# Shaping a minibinder against a RimJ/RimL family N-acetyltransferase

The binder covers a mostly helical surface on its target, a RimJ/RimL family protein N-acetyltransferase from Actinomycetes. Alanines, a valine and a leucine lie there among arginine, glutamine and glutamate side chains, and the site extends into a loop of glycines and acidic residues. The binder is a 65-residue minibinder that meets this surface mainly through two helices.

Target sequence: MRLSSERLMLREFRAADARDVHAYASDPEVVRYTDWGPSNLAQTQERVVAKAARGVEGDDAYSWAVTIRGEDRVIGSAEVRIASRDHRRAEFGYVFAREVWGRGLATETALLLRDTAFGSFGVHRLYATCHPDNAASVRVLEKAGLQLEGRLRDHLWVRDAWRDSLLFAAVSSGPSGIRAFDVSAGQ

Starting binder sequence: MKRISVHRLLREVRETVFSQYPDPEEAERQFERLIETVREAAKARGQTEEEIEAEIAAFEAERRR

This is the structural model for those sequences.
């Protein structure tokens, strides 16, 4: 399964993508707000090979290598994880190489994942968490139409410390009842 | 869940690993570690140990040619 947007192609990972992935997975600035990394080469290869072996659709997760359309180089990763099939609930996430920051690509990805989750995946509630200090991700989630629902205290154990997360969510459109997005969008 | 071609994936993994580690002994150690990752993924997809080992053996036979 491939997804595309105006500028991006989301495709299956290949083992050969490990070099491109390592360039950002080992970058301390890229992983500053993540709950993983920085990665050494062996860790990156393990992760990329595992994703390549699972394909896009794993048990309860969909993972994509992110490229610019027409280019083979991987500039990021995108994921949708089905948290509950019965309650039609999923979480999504992304990470991008530092060299492509500030170009609206994360927002373009978030919109693509949201539309795919609500459409083809039948998701009703799509959520994401981010580090409270990650202002860039907050802006991306807001631009993708997710609303802040709260701050999760001591949400993650990361690098020998407990860390809060902000919780954002969007719910699938229904008849006119989705006005909550329209009303709360007083951004 | 869809089945994977263990043979094909191992070829790709080996090419990648040997392109990224200049020392052939280190490349071989890392490739051997990643065989386990592929084996685990194939088992998770419902492939039997017999099927997986047959594909690994076919890969090894092809590699020695």
């Amino acid at each position: 399964m491939r997804l595309s947007s105006e500028r991006l192609m989301l495709r299956e990972f290949r083992a050969a993508d490990a070099r491109d992935v390592h360039a950002y997975a080992s970058d301390p600035e890229v992983v500053r707000y993540t709950d993983w990394g920085p990665s050494n080469l062996a860790q990156t290869q393990e992760r990329v090979v595992a994703k390549a072996a699972r394909g896009v659709e794993g048990d309860d997760a969909y993972s994509w290598a992110v490229t610019i359309r027409g280019e083979d180089r991987v500039i990021g990763s995108a994921e949708v994880r089905i948290a509950s099939r019965d309650h039609r609930r999923a979480e999504f996430g992304y990470v991008f190489a530092r060299e492509v920051w500030g170009r609206g690509l994360a927002t373009e990805t978030a919109l693509l994942l949201r539309d795919t989750a609500f459409g083809s995946f039948g998701v009703h509630r799509l959520y994401a968490t981010c580090h409270p200090d990650n202002a860039a991700s907050v802006r991306v989630l807001e631009k993708a139409g997710l609303q802040l629902e709260g701050r999760l205290r001591d949400h993650l154990w990361v690098r020998d410390a407990w860390r809060d997360s902000l919780l954002f969510a969007a719910v699938s459109s229904g008849p006119s009842g989705i006005r909550a997005f329209d009303v709360s969008a007083g951004q | 869940m869809k089945r994977i071609s263990v043979h094909r994936l191992l070829r790709e993994v080996r090419e990648t690993v040997f392109s990224q580690y200049p020392d052939p002994e280190e490349a071989e150690r890392q490739f051997e570690r990643l065989i386990e990752t592929v084996r685990e993924a194939a088992k998770a997809r419902g492939q039997t140990e017999e099927e997986i080992e047959a594909e690994i053996a076919a890969f090894e036979a092809e590699r020695r040619r």

All structures and binding effects described here come from computation, not from measurement. Each design makes one change to the binder and is compared with the parent sequence, meaning the best sequence found up to that point.

## 1. What does R33N do in the binder's second helix?

Predicted affinity stays about the same, and the parent sequence keeps R33. This binder arginine forms a salt bridge with target E46 and a hydrogen bond to the backbone of target A42. The shorter, neutral asparagine has no lasting contact with the target. The arginine's interactions apparently add little overall, perhaps because pairing charged groups means giving up favorable contacts with water.

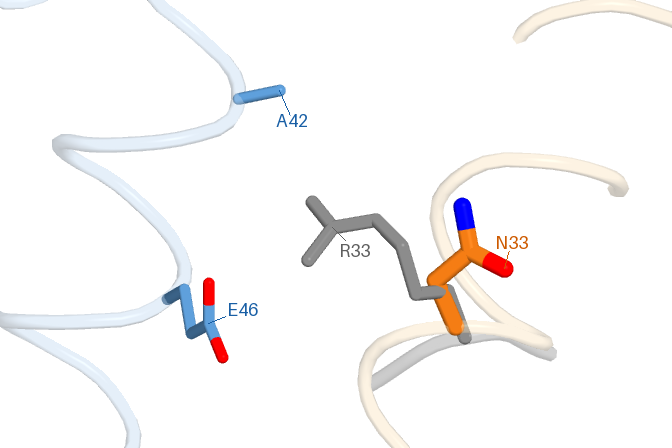
R33N is shown near target A42 and E46, with the old side chain in gray, the new one in orange and target residues in blue. Here and below, any dashes link polar atoms that lie close in one sampled model; the text goes by what most predictions agree on, which may be fewer bonds.

## 2. How does T16S fare in the first helix?

The design is predicted to bind better, so T16S enters the parent sequence. Binder T16 rests against target A15 and A16 and hydrogen-bonds to the backbone of A16. Serine stays against target A15 and bonds to that residue's backbone instead. It keeps threonine's hydroxyl but lacks the methyl group, which may let it settle more comfortably against the target's main chain.

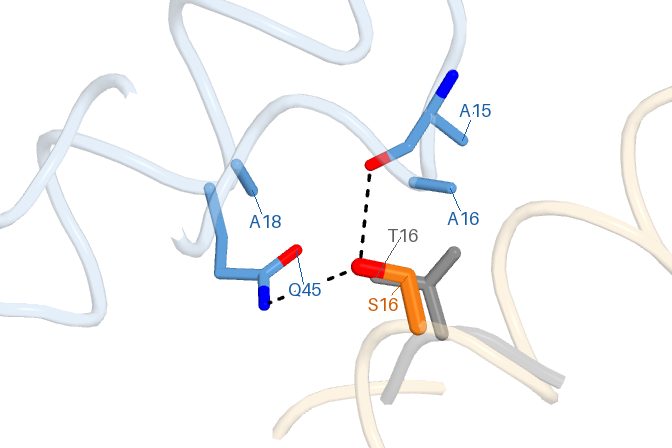
T16S is shown with target A15, A16, A18 and Q45.

## 3. What follows from E12I, one helical turn earlier?

Predicted affinity decreases sharply, and E12 stays. Glutamate and isoleucine both only graze target A15, but in the new design binder S16 loses its hydrogen bond and its packing with that alanine. The damage therefore seems indirect: a branched, nonpolar side chain at the margin may disturb how the neighboring turn meets the target.

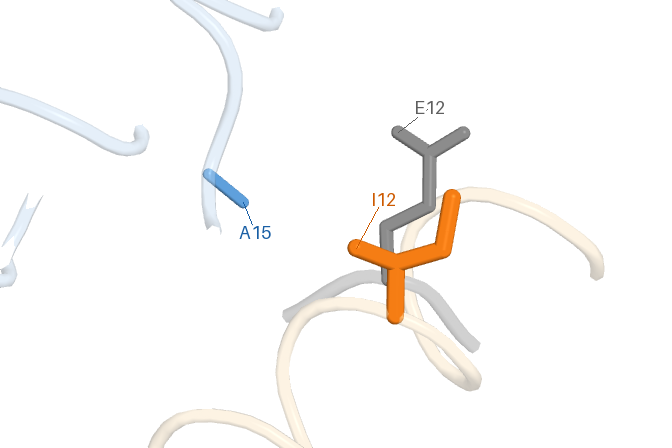
E12I is shown beside target A15.

## 4. How does the calculation treat V17A?

It disfavors the change, and the parent sequence retains V17. Either side chain at this first-helix position makes only glancing contact with target Q45. Elsewhere, binder Q30 gains packing against target A42 and hydrogen bonds to the A42 backbone and to target Q45. These gains do not explain the decline. One possibility is that valine supports the binder's own fold in a way that alanine cannot.

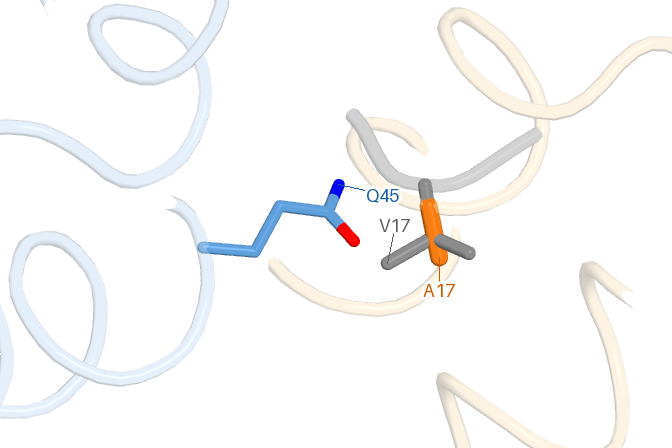
V17A is shown beside target Q45.

## 5. What happens with A41L in the second helix?

The design underperforms in silico, so the binder keeps A41. This alanine sits against target A53, whereas the leucine reaches target V49 and A50. At the same time, binder L34 loses contact with V49, and binder T37 loses both V49 and A50. The larger side chain appears to displace its neighbors from a nonpolar patch that they already cover.

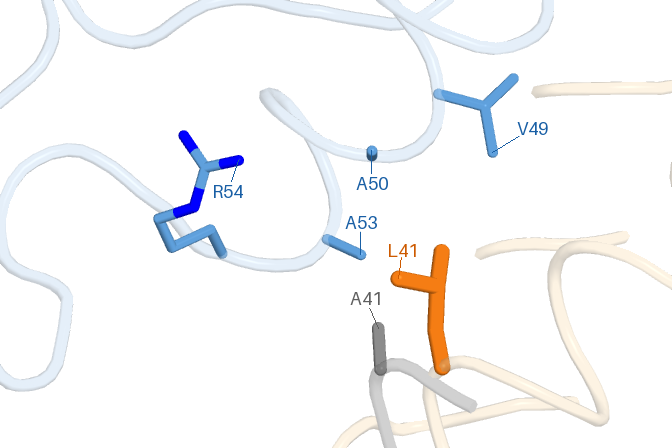
A41L is shown with target V49, A50, A53 and R54.

## 6. What is the effect of Y21I, in the loop between the binder's helices?

Predicted affinity increases, and Y21I is carried forward alongside T16S. Binder Y21 lies against target L41 and hydrogen-bonds to the backbone of target A42, while isoleucine only skims target L41 and Q45. Binder Q20 also loses its contact with L41. However, binder Q30 now packs against A42 and hydrogen-bonds to its backbone and to Q45.

Removing the bulky ring may let Q30 take over as the polar partner here. The same Q30 contacts appear with the disfavored V17A, though, so they do not guarantee an improvement.

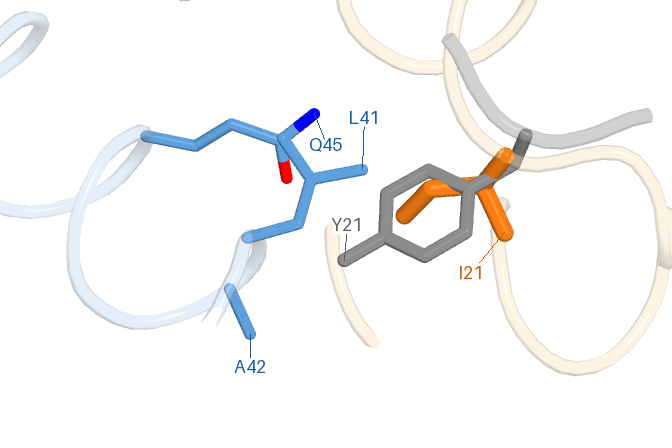
Y21I is shown with target L41, A42 and Q45.

## 7. How does Q20Y fare at the end of the first helix?

This design is predicted to bind far worse, and the change is dropped. Binder Q20 leans on target R19 and hydrogen-bonds to target Q45. Tyrosine keeps contact with R19 and adds target L41, but gives up the hydrogen bond. Its large, rigid ring may fit this space poorly despite the added nonpolar contact.

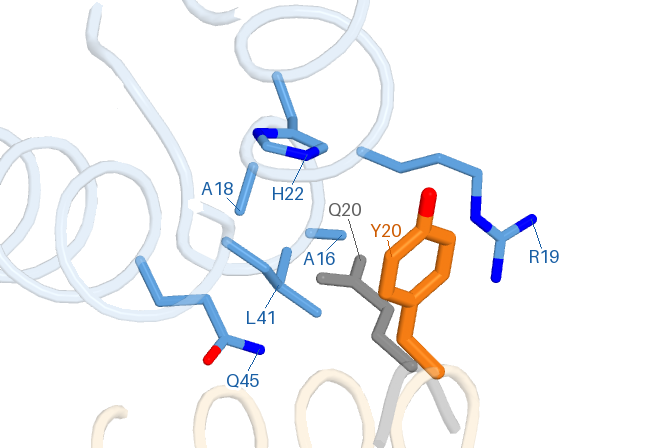
Q20Y is shown with target A16, A18, R19, H22, L41 and Q45.

## 8. What does V17L do?

The calculation strongly disfavors it, leaving V17 in place. Leucine presses against target Q45, which valine only brushes, and binder Q20 loses its contact with target R19. The extra bulk may push this end of the helix out of position. With alanine also disfavored, position 17 seems to prefer the intermediate size or branched shape of valine.

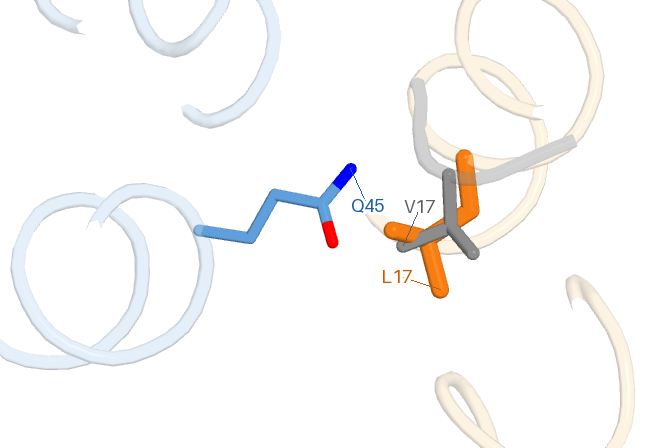
V17L is shown beside target Q45.

## 9. What comes of L34P in the second helix?

Predicted affinity decreases greatly, and L34 is retained. In the parent sequence, this binder leucine lies across target Q45, E46 and V49. With proline, the binder cannot be placed reliably on the target, so there are no new contacts to interpret. Proline lacks the backbone hydrogen that a helix needs for its hydrogen bonding, and it probably distorts the helix as well as removing a central nonpolar contact.

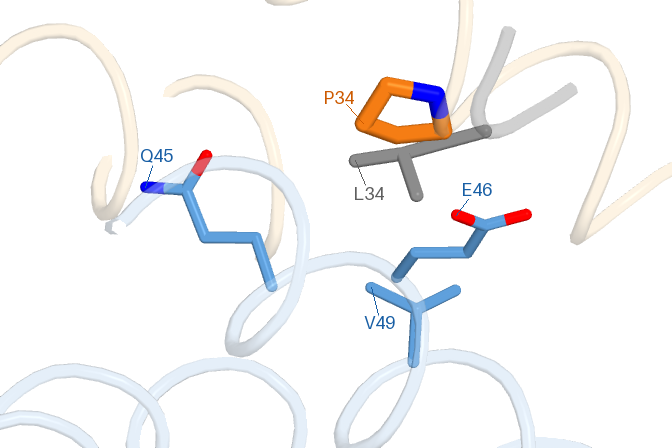
L34P is shown with target Q45, E46 and V49.

## 10. How does Q20S compare with the parent sequence?

The two perform about equally in silico, and Q20 is not replaced. Serine gives up glutamine's packing against target R19 and its hydrogen bond to target Q45, making only faint contact with target L41 and Q45. That hydrogen bond thus looks dispensable, which suggests that the penalty for tyrosine comes from the ring itself.

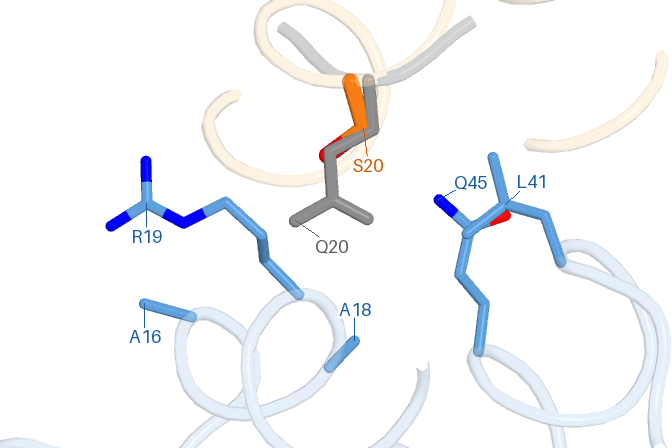
Q20S is shown with target A16, A18, R19, L41 and Q45.

## 11. What about Q20R at the same position?

The design is predicted to bind worse and is set aside. Like glutamine, the binder's arginine lies against target R19, but it brings a positive charge close to that residue's own and makes no hydrogen bond to target Q45. Since serine loses the same bond without apparent cost, charge repulsion is the likelier explanation.

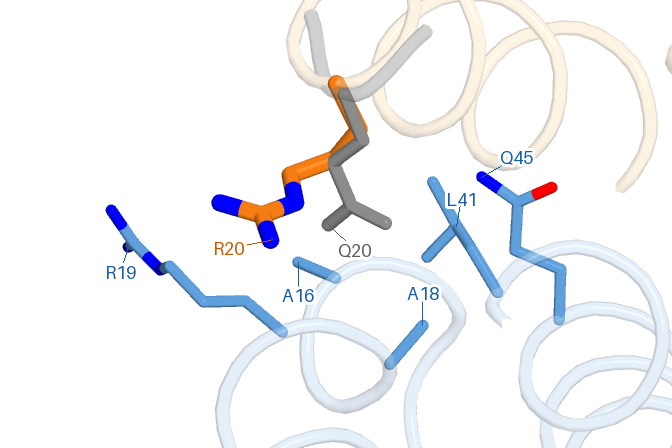
Q20R is shown with target A16, A18, R19, L41 and Q45.

## 12. How does the calculation treat Q20L?

It favors the change, and Q20L joins the parent sequence, now T16S/Q20L/Y21I. Leucine forgoes glutamine's hydrogen bond to target Q45, keeps the contact with target R19 and adds target A18 and L41. Those two nonpolar residues and the hydrocarbon stem of R19 plausibly form a recess that suits an uncharged, medium-sized aliphatic side chain.

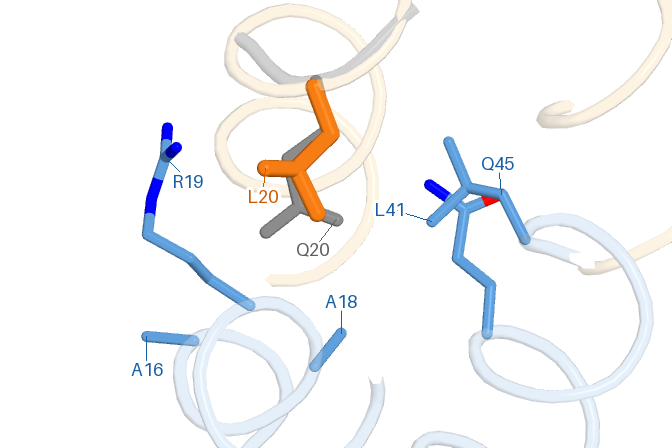
Q20L is shown with target A16, A18, R19, L41 and Q45.

## 13. What is the effect of Q30I in the second helix?

Predicted affinity decreases, so Q30 stays. Isoleucine still touches target A42, but it cannot reproduce glutamine's hydrogen bonds to the A42 backbone and to target Q45. Elsewhere, binder I21 gains contact with target L41, while binder S16 stops packing against target A15. The lost hydrogen bonds are a likely cause, implying that position 30 benefits from a polar group.

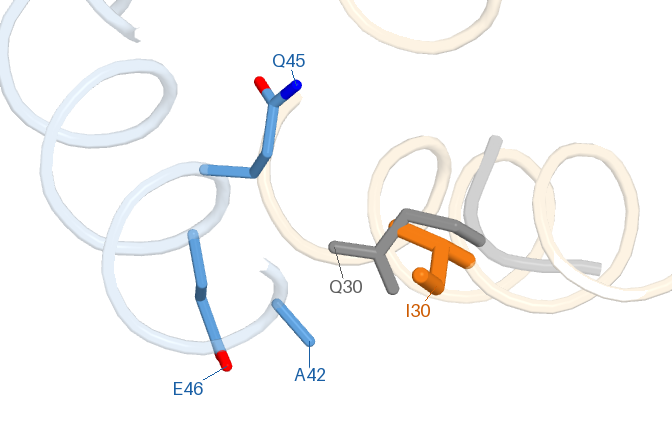
Q30I is shown with target A42, Q45 and E46.

## 14. What happens with T37I, farther along that helix?

The calculation shows no clear preference, and the parent sequence keeps T37. Binder threonine covers target V49 and A50, and isoleucine covers both while extending to target E46. The two side chains share a branched shape that seems sufficient for this patch, and extra nonpolar contact with a charged glutamate may offer little.

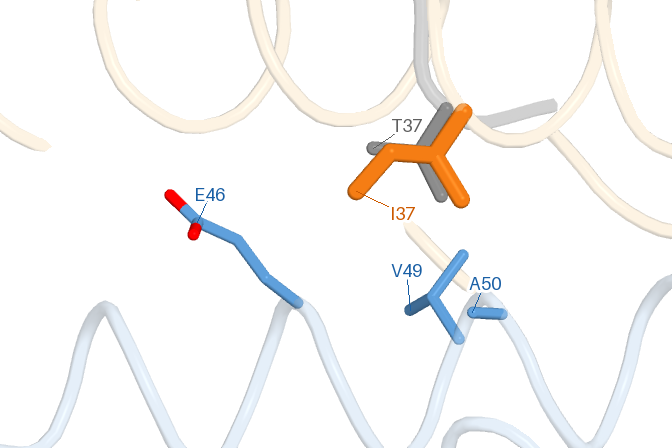
T37I is shown with target E46, V49 and A50.

## 15. How does L20H fare?

It underperforms in silico by a wide margin, and L20 remains. Histidine preserves leucine's contacts with target R19 and L41 but loses target A18. Tyrosine shows the same contact pattern at this position. Both results suggest that a flat aromatic ring fits the recess less well than a branched aliphatic chain, and histidine's polarity may add to the cost.

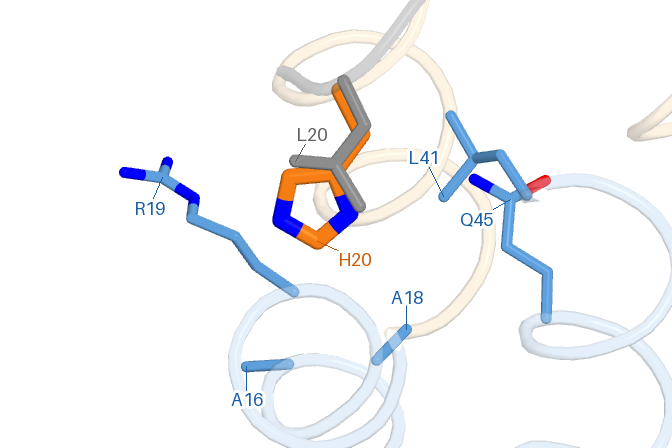
L20H is shown with target A16, A18, R19, L41 and Q45.

## 16. What does K43R do in the second helix?

Predicted affinity is essentially unchanged, and K43 is kept. Neither lysine nor arginine at this binder position holds a persistent contact with the target. Exchanging one long, positive side chain for another presumably leaves the interface much as it is.

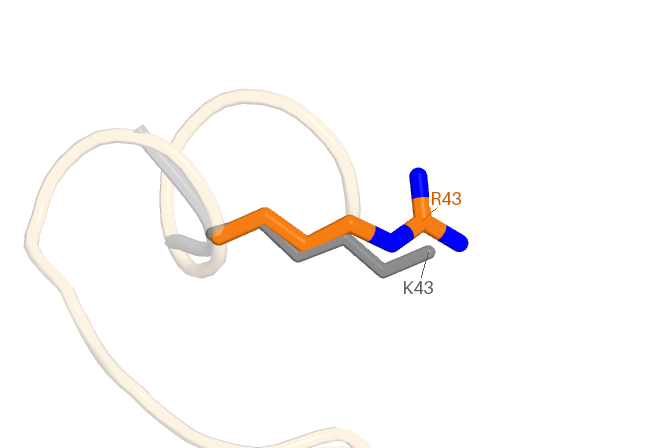
K43R is shown alone, with no target residue near enough to be drawn.

## The resulting design

The best design overall is T16S/Q20L/Y21I. It is predicted to bind far better than the starting sequence, and its interface is modelled with confidence.

Final binder sequence: MKRISVHRLLREVRESVFSLIPDPEEAERQFERLIETVREAAKARGQTEEEIEAEIAAFEAERRR

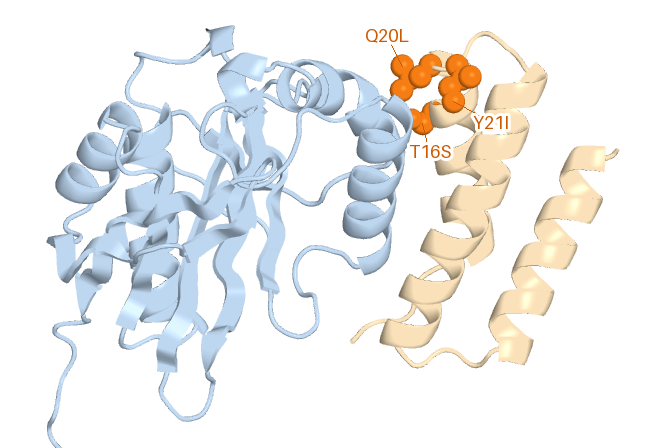
The whole final complex is shown with the target in pale blue, the binder in pale orange and the side chains of T16S/Q20L/Y21I as orange spheres.

## What this target wants from a binder

Along the binder's first helix, the predictions favor a small hydroxyl side chain at position 16, where serine bonds to the backbone of target A15, and leucine at position 20, against target A18, R19 and L41. In the following loop, isoleucine is preferred to tyrosine at position 21. Binder E12 and V17 are favored over the replacements tried, although they scarcely reach the target.

Along the second helix, the predictions favor glutamine at position 30 for hydrogen bonds to target A42 and Q45, leucine at 34 across target Q45, E46 and V49, and a small alanine at 41 against target A53. Either threonine or isoleucine serves at 37. The modelled interface also includes binder M1, I4, L9, V13, S19 and R45, whose preferences remain untested.

The calculations argue against aromatic rings or a positive charge at binder position 20, proline at 34, isoleucine at 12 or 30, leucine at 41, and either shrinking or enlarging V17. They favor side chains that fit their own part of the surface while leaving the contacts of binder S16, Q30, L34 and T37 intact.